# Side-chain requirements for a minibinder against a P27 family terminase small subunit

A phenylalanine at the very end of the target sequence offers a binder both an aromatic ring to rest against and a backbone to hydrogen bond with. It belongs to a lysine-rich site on a P27 family phage terminase small subunit from Lactobacillaceae, for which a helical minibinder of 92 residues is examined here. Every structure and binding outcome described is a computational prediction, and none is measured.

Target sequence: MAQKPFKDQNGGRLSKDPPDYLGTIAKATWRKIVPFLEGEGKVQRIDANLVEIYCTQYELYRNSYDHVKKHGEATAVYKSLQNASGEIIGKDFLAWKKNPMVQTNDAASKSLIKVGSELGLSPKSRSDLMQLIQPKQKDKKSLAEKLKEGAGDF

Starting binder: GGDDEEEARDESVVNSLIALMAAYRAAVRAKGDSLTVDELDAIFDAAQDGFDVIFEAVTDDLDLLIIVDEAEDMVKPYYRRTRRRVARREAQ

Computed backbone of the complex, before any changes:
Amino acid sequence: MAQKPFKDQNGGRLSKDPPDYLGTIAKATWRKIVPFLEGEGKVQRIDANLVEIYCTQYELYRNSYDHVKKHGEATAVYKSLQNASGEIIGKDFLAWKKNPMVQTNDAASKSLIKVGSELGLSPKSRSDLMQLIQPKQKDKKSLAEKLKEGAGDF
Amino acid sequence: GGDDEEEARDESVVNSLIALMAAYRAAVRAKGDSLTVDELDAIFDAAQDGFDVIFEAVTDDLDLLIIVDEAEDMVKPYYRRTRRRVARREAQ
Repeated sequence: MAQKPFKDQNGGRLSKDPPDYLGTIAKATWRKIVPFLEGEGKVQRIDANLVEIYCTQYELYRNSYDHVKKHGEATAVYKSLQNASGEIIGKDFLAWKKNPMVQTNDAASKSLIKVGSELGLSPKSRSDLMQLIQPKQKDKKSLAEKLKEGAGDF
Repeated sequence: GGDDEEEARDESVVNSLIALMAAYRAAVRAKGDSLTVDELDAIFDAAQDGFDVIFEAVTDDLDLLIIVDEAEDMVKPYYRRTRRRVARREAQ
């Protein structure tokens, strides 16, 4: 019996479950956006690779943004000043060292816009998609730590 | 207010995940050396049903979805390792 073409498998629909190899932000993004994309009626199983790219680029966007937020866009580098006795008496400015995650974040942002467009979504649908995946104002990273502590070793 | 309600929900979700993961571990341990692959798969399927209920309860919050996915990612490798061990024992 002939195997169905990939586009016709699962009734032509995207899987509701994300690929297991994705990072957790990418997986959660997949779970959040796939029902929306299928409700739009323009995104089908054949688009799965584009949807996966969207999810992984969103994860990269989140992680690079958090890195920049924590460490800054640039760091001032100083050299210690010493007196004739070798005592440190101050510091002298050397340079700004750029955080490479600024460029990574910019690239991920551009990829999200491009992939959203390549999924064939209208401008309204692309805006709705971006709103759907926006984080809440509160950072919930302490919940992840509580989970790991409460669950113990697995 | 609204912040208090969100924090209570967040705590409830995390506590539910911890309880679900503990129940999975306890069910596997209760079978001990008599555990079969079919029994393990049934125990894991029940845990998956529990994760699905929690996923459905938090679809409105991407950050909670991330937390649920993290919990599931802790259980799945343990299940796979256990399954390999049990399958080898059954083949003897």

In the starting model, binder helix 1 follows the target's C-terminal stretch as far as F154. Helix 3 touches both that stretch and the target helix spanning T24 to K32, while helix 2 reaches target R31. Each mutant is compared with the reference, meaning the best design up to that point.

## D63T

The predicted outcome for D63T, relative to the starting reference, is a large loss of binding. Binder D63, in helix 3, forms a salt bridge with target R62 and lies against K140. Threonine cannot supply that charge, and the mutant has no reliably modelled binding position, which suggests that the acid helps to locate the helix.

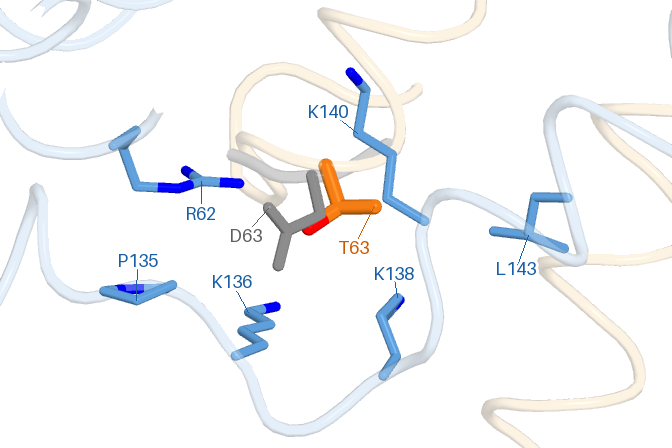
D63T, with the old side chain in gray, the new one in orange, and target residues including R62, K136 and K140 in blue. The close-ups each come from a single predicted structure, whose polar contacts are dashed; the description keeps to bonds found in a majority of the models.

## I66R

Computed affinity for I66R falls far below that of the reference. The helix 3 isoleucine sits against target I25 and A28, a small nonpolar patch. A long, charged arginine is probably hard to accommodate there, although the mutant complex is too uncertain to show its contacts.

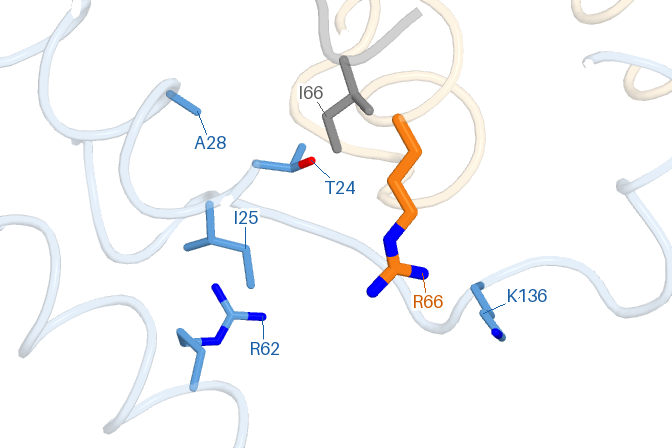
I66R beside target T24, I25, A28 and R62.

## D10W

The D10W mutant is predicted to associate much less readily than the reference. D10, in helix 1, touches target L143 and pairs with K140. Tryptophan retains only the leucine contact, and binder E6 and D61 also lose their salt bridges to K140. A larger nonpolar surface apparently cannot replace the cluster of acids around this lysine.

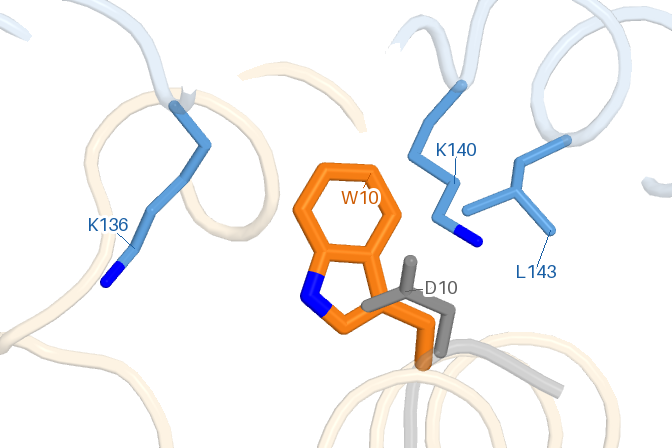
D10W with target K136, K140 and L143.

## D60E

With D60E, modelled binding goes down. D60, in the loop before helix 3, only grazes target K32 and K136. The glutamate gains a backbone hydrogen bond to K32, but binder T59 loses its own, and the salt bridge between binder R80 and target D20 disappears. The new bond seems not to repay these losses.

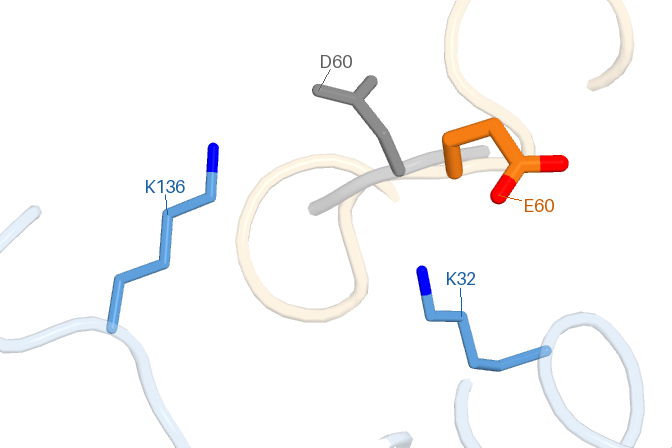
D60E near target K32 and K136.

## L62F

Making L62F would probably improve binding. L62, near the start of helix 3, lies among target A28, K32, Y58 and I133. Phenylalanine keeps these neighbors and also reaches I25 and T29, while binder I66 gives up its contact with A28. The ring plausibly fills this largely nonpolar recess more completely. L62F is carried forward in the new reference.

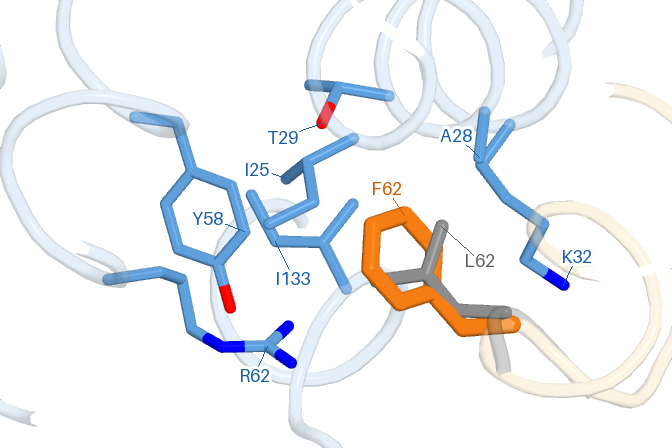
L62F among target I25, A28, T29, K32, Y58 and I133.

## R25Y

Against the updated reference, the computed result for R25Y is a large loss. Binder R25, in helix 1, hydrogen bonds to the backbone of target A151 and rests on F154. Tyrosine still touches F154, but the hydrogen bond is gone, and binder V75 and Y78 lose contact with the ring. Despite new contacts from binder A22 and M74, the target's tail appears better held by arginine.

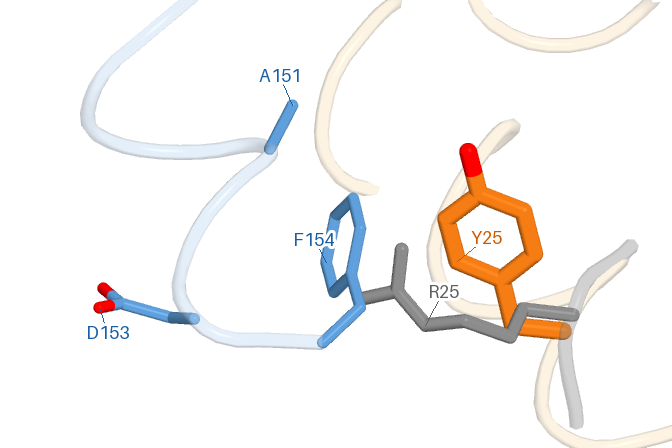
R25Y with target A151, D153 and F154.

## E70Y

Predicted affinity declines sharply with E70Y. In the reference, this helix 3 glutamate lies against target T24, whereas the mutant cannot be placed on the target with confidence. The T24 contact alone does not explain so large an effect; added bulk or lost negative charge may contribute.

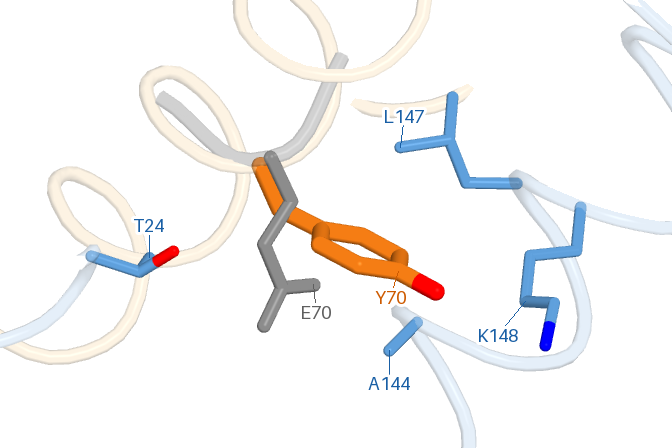
E70Y with target T24, A144, L147 and K148.

## F55Q

The target is expected to bind the F55Q mutant far less readily than the reference. F55, in helix 2, lies against target R31. Glutamine preserves that contact and even adds a hydrogen bond. One inference is that a broad aromatic face suits the arginine better than another polar partner at this position.

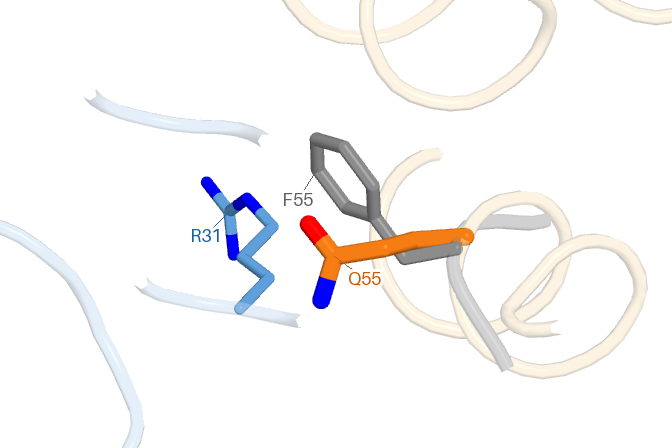
F55Q beside target R31.

## L64K

When L64K is introduced, predicted binding drops steeply. Binder L64, in helix 3, makes only glancing contact with target K140 and L143, and no dependable arrangement emerges for the mutant. Lysine might repel K140 or disturb the binder's own packing, but the contacts do not settle the cause.

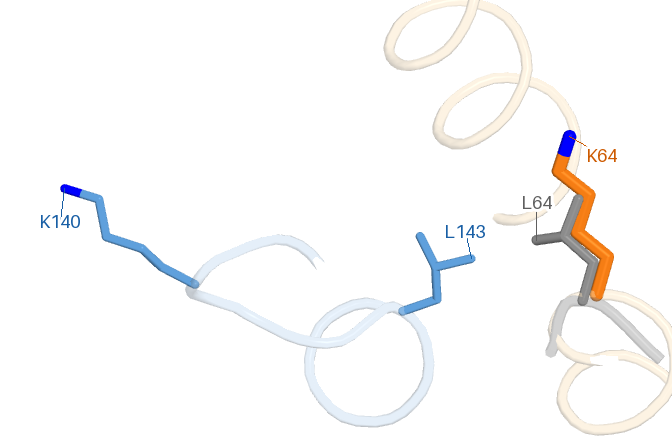
L64K near target K140 and L143.

## T59S

T59S would be expected to leave binding essentially untouched. Both residues at this loop position make a backbone hydrogen bond to target K32, so the threonine methyl group seems dispensable. The reference keeps T59.

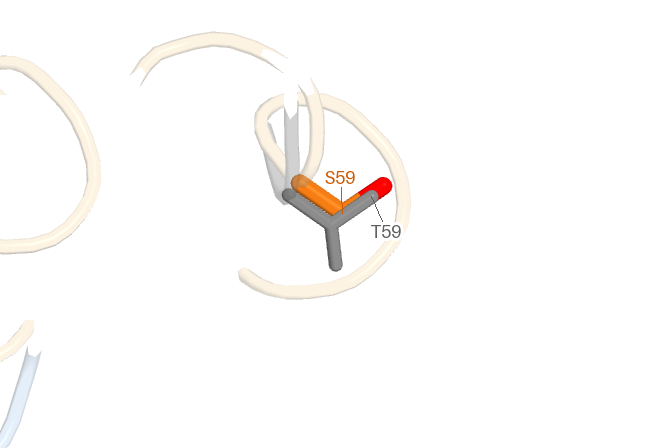
T59S, with no target residue close enough to be drawn.

## V75F

For V75F, the modelled outcome is a loss relative to the reference. V75, in helix 3, rests against target F154. The larger phenylalanine scarcely reaches that ring, and binder R81 loses its hydrogen bond to the F154 backbone. Extra bulk probably displaces the terminal residue from its seat.

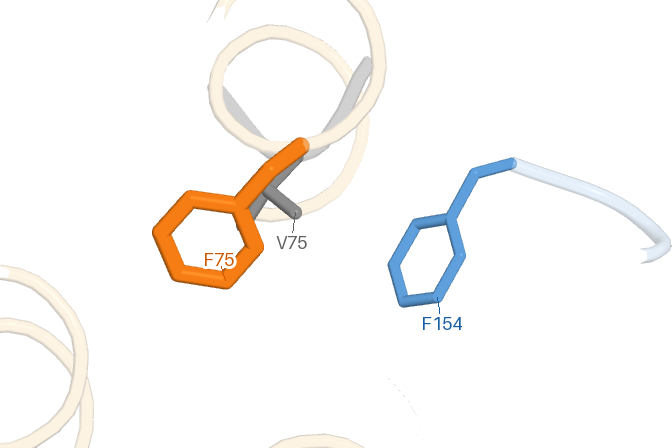
V75F beside target F154.

## D69Q

Computed affinity for D69Q improves on the reference. D69, in helix 3, touches target T24 and K27, hydrogen bonds to the A28 backbone and forms a salt bridge with R31. Glutamine keeps the T24 and K27 contacts, drops the A28 bond and engages R31 through a hydrogen bond.

Meanwhile, binder D52 takes up a salt bridge with R31, and binder T59 and D73 gain hydrogen bonds to target K32 and T24, respectively. This rearranged network seems to outweigh the loss of salt bridges to target K136 and of the contact between binder F62 and target I25. D69Q joins L62F in the reference.

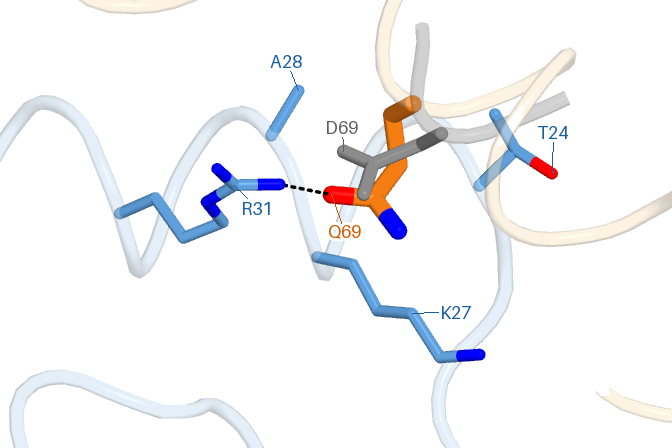
D69Q with target T24, K27, A28 and R31.

## T59S

On this background, the T59S mutant is predicted to associate about as readily as the reference. Serine retains the backbone hydrogen bond to target K32 but lacks the additional bond that threonine now makes. That bond therefore appears to contribute little, and the mutation is not adopted.

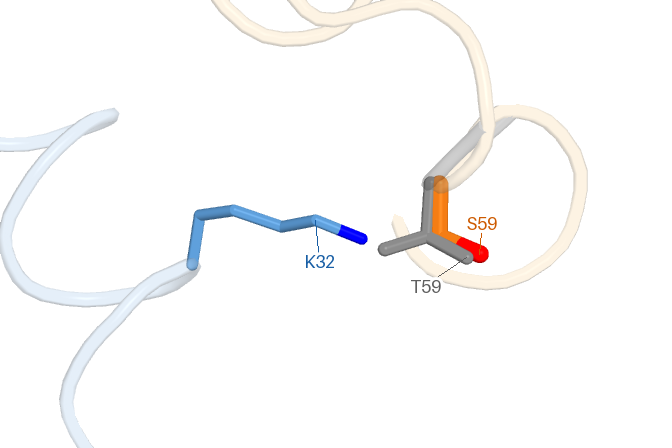
T59S beside target K32.

## I67L

With I67L, computed binding stays about level. Isoleucine at this helix 3 position contacts target L143 and A144. Leucine also reaches L147, as does binder M74, while binder V14 loses touch with it. Nonpolar contact seems merely to be redistributed, and I67 remains.

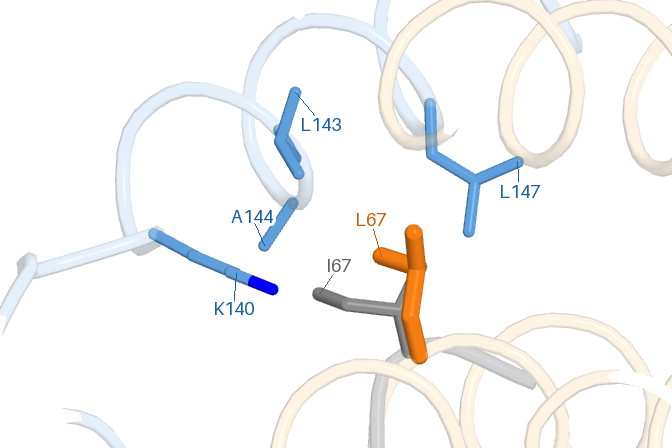
I67L with target L143, A144 and L147.

## Q48R

Introducing Q48R is predicted to make little difference to binding. Q48, in helix 2, has no persistent target partner, whereas arginine forms a salt bridge with target D17. Such a peripheral ion pair may gain little over interaction with water. The mutation is not retained.

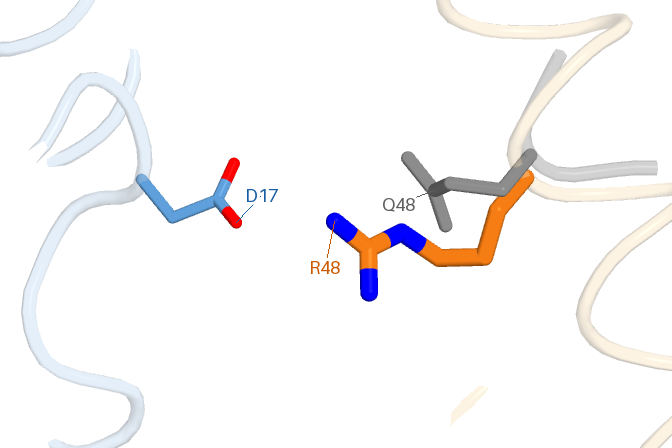
Q48R beside target D17.

## L65F

The predicted result for L65F is neither a gain nor a loss. L65, in helix 3, touches target K32, and phenylalanine extends to A28 and R31 as well. However, the salt bridge between binder D52 and R31 is lost, which may cancel the benefit. The reference keeps leucine.

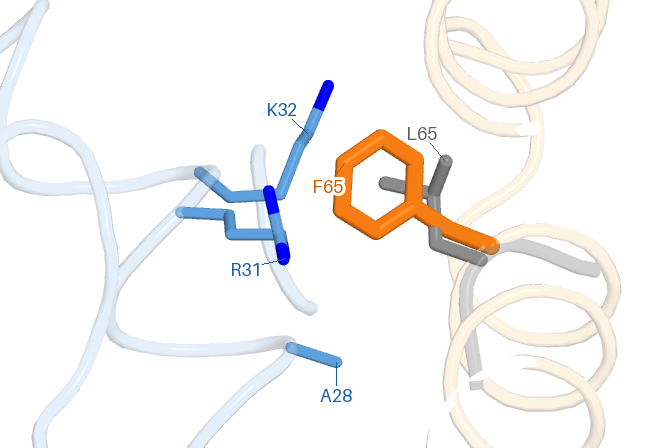
L65F with target A28, R31 and K32.

## A19P

Modelled affinity for A19P shows no clear departure from the reference. Neither residue at this helix 1 position makes lasting contact with the target, which may explain the tolerance. Proline commonly destabilizes helices, so the result should not be read as evidence that folding is unaffected. A19 is kept.

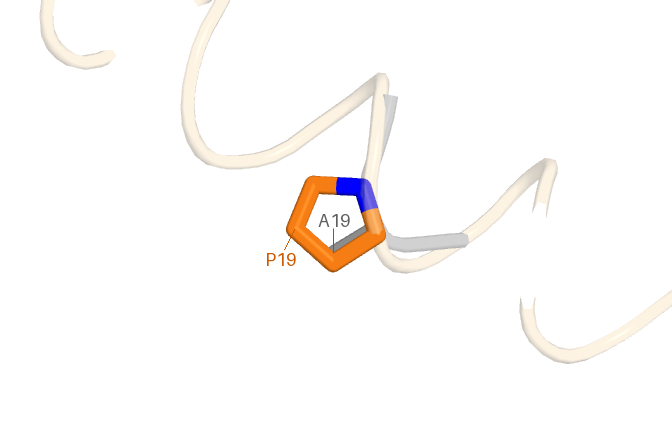
A19P, with no target residue near enough to appear.

## D63W

The D63W mutant is expected to bind less readily than the reference. D63 now pairs with target R62, hydrogen bonds to the K136 backbone and touches P135 and K140. Tryptophan lies along P135, D139, K140 and K141 but makes neither polar interaction. As with threonine, losing the carboxylate is the likely cost, perhaps softened here by the ring's broader contact. D63 stays.

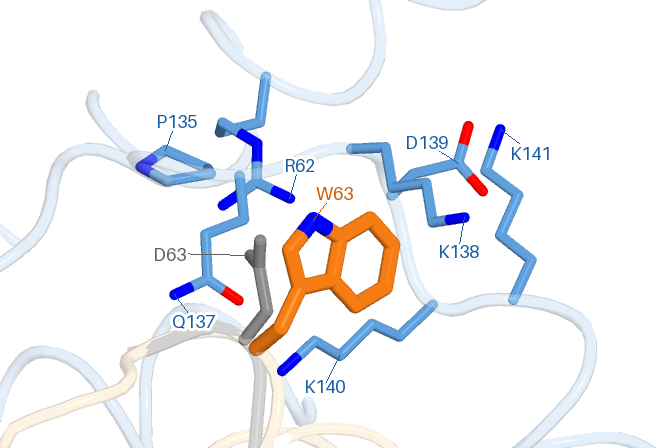
D63W with target R62, P135, D139, K140 and K141.

## The resulting design

The best design overall carries L62F and D69Q. Its predicted binding is far better than that of the starting binder, and its interface is modelled with confidence.

Final binder: GGDDEEEARDESVVNSLIALMAAYRAAVRAKGDSLTVDELDAIFDAAQDGFDVIFEAVTDDFDLLIIVQEAEDMVKPYYRRTRRRVARREAQ

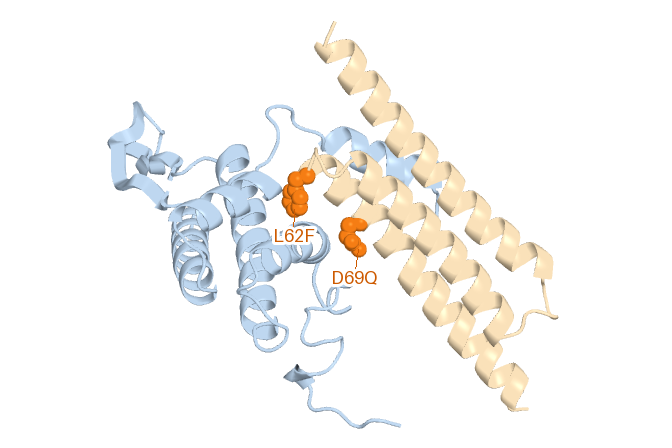
The whole final complex, with the target in pale blue, the binder in pale orange, and the side chains changed by L62F and D69Q as orange spheres.

## What the target asks of a binder

Along the target helix from T24 to K32, the predictions favor nonpolar packing bordered by polar partners. Binder position 62 does better with phenylalanine than leucine in the recess beside target Y58 and I133, and position 66 suits a nonpolar residue against target I25. Target R31 is best served by an aromatic ring at binder position 55 and glutamine at 69, with binder D52 and E72 supplying negative charge.

Toward the target's C terminus, the models favor acids at binder positions 10 and 63, which pair with target K140 and the nearby R62, respectively. Aliphatic residues at binder positions 14, 17, 18 and 67 cover target L143 and L147, with isoleucine and leucine serving about equally at 67. The tail ending in F154 is best held by arginine at binder position 25 and a compact valine at 75.

The predictions argue against replacing those acids, putting positive charge at binder position 64 or 66, lengthening D60, or introducing bulky rings at 25, 70 or 75. Added contacts at positions 48 and 65 bring no clear predicted benefit. A larger side chain seems most useful where it fills available space and leaves the surrounding salt bridges and hydrogen bonds intact.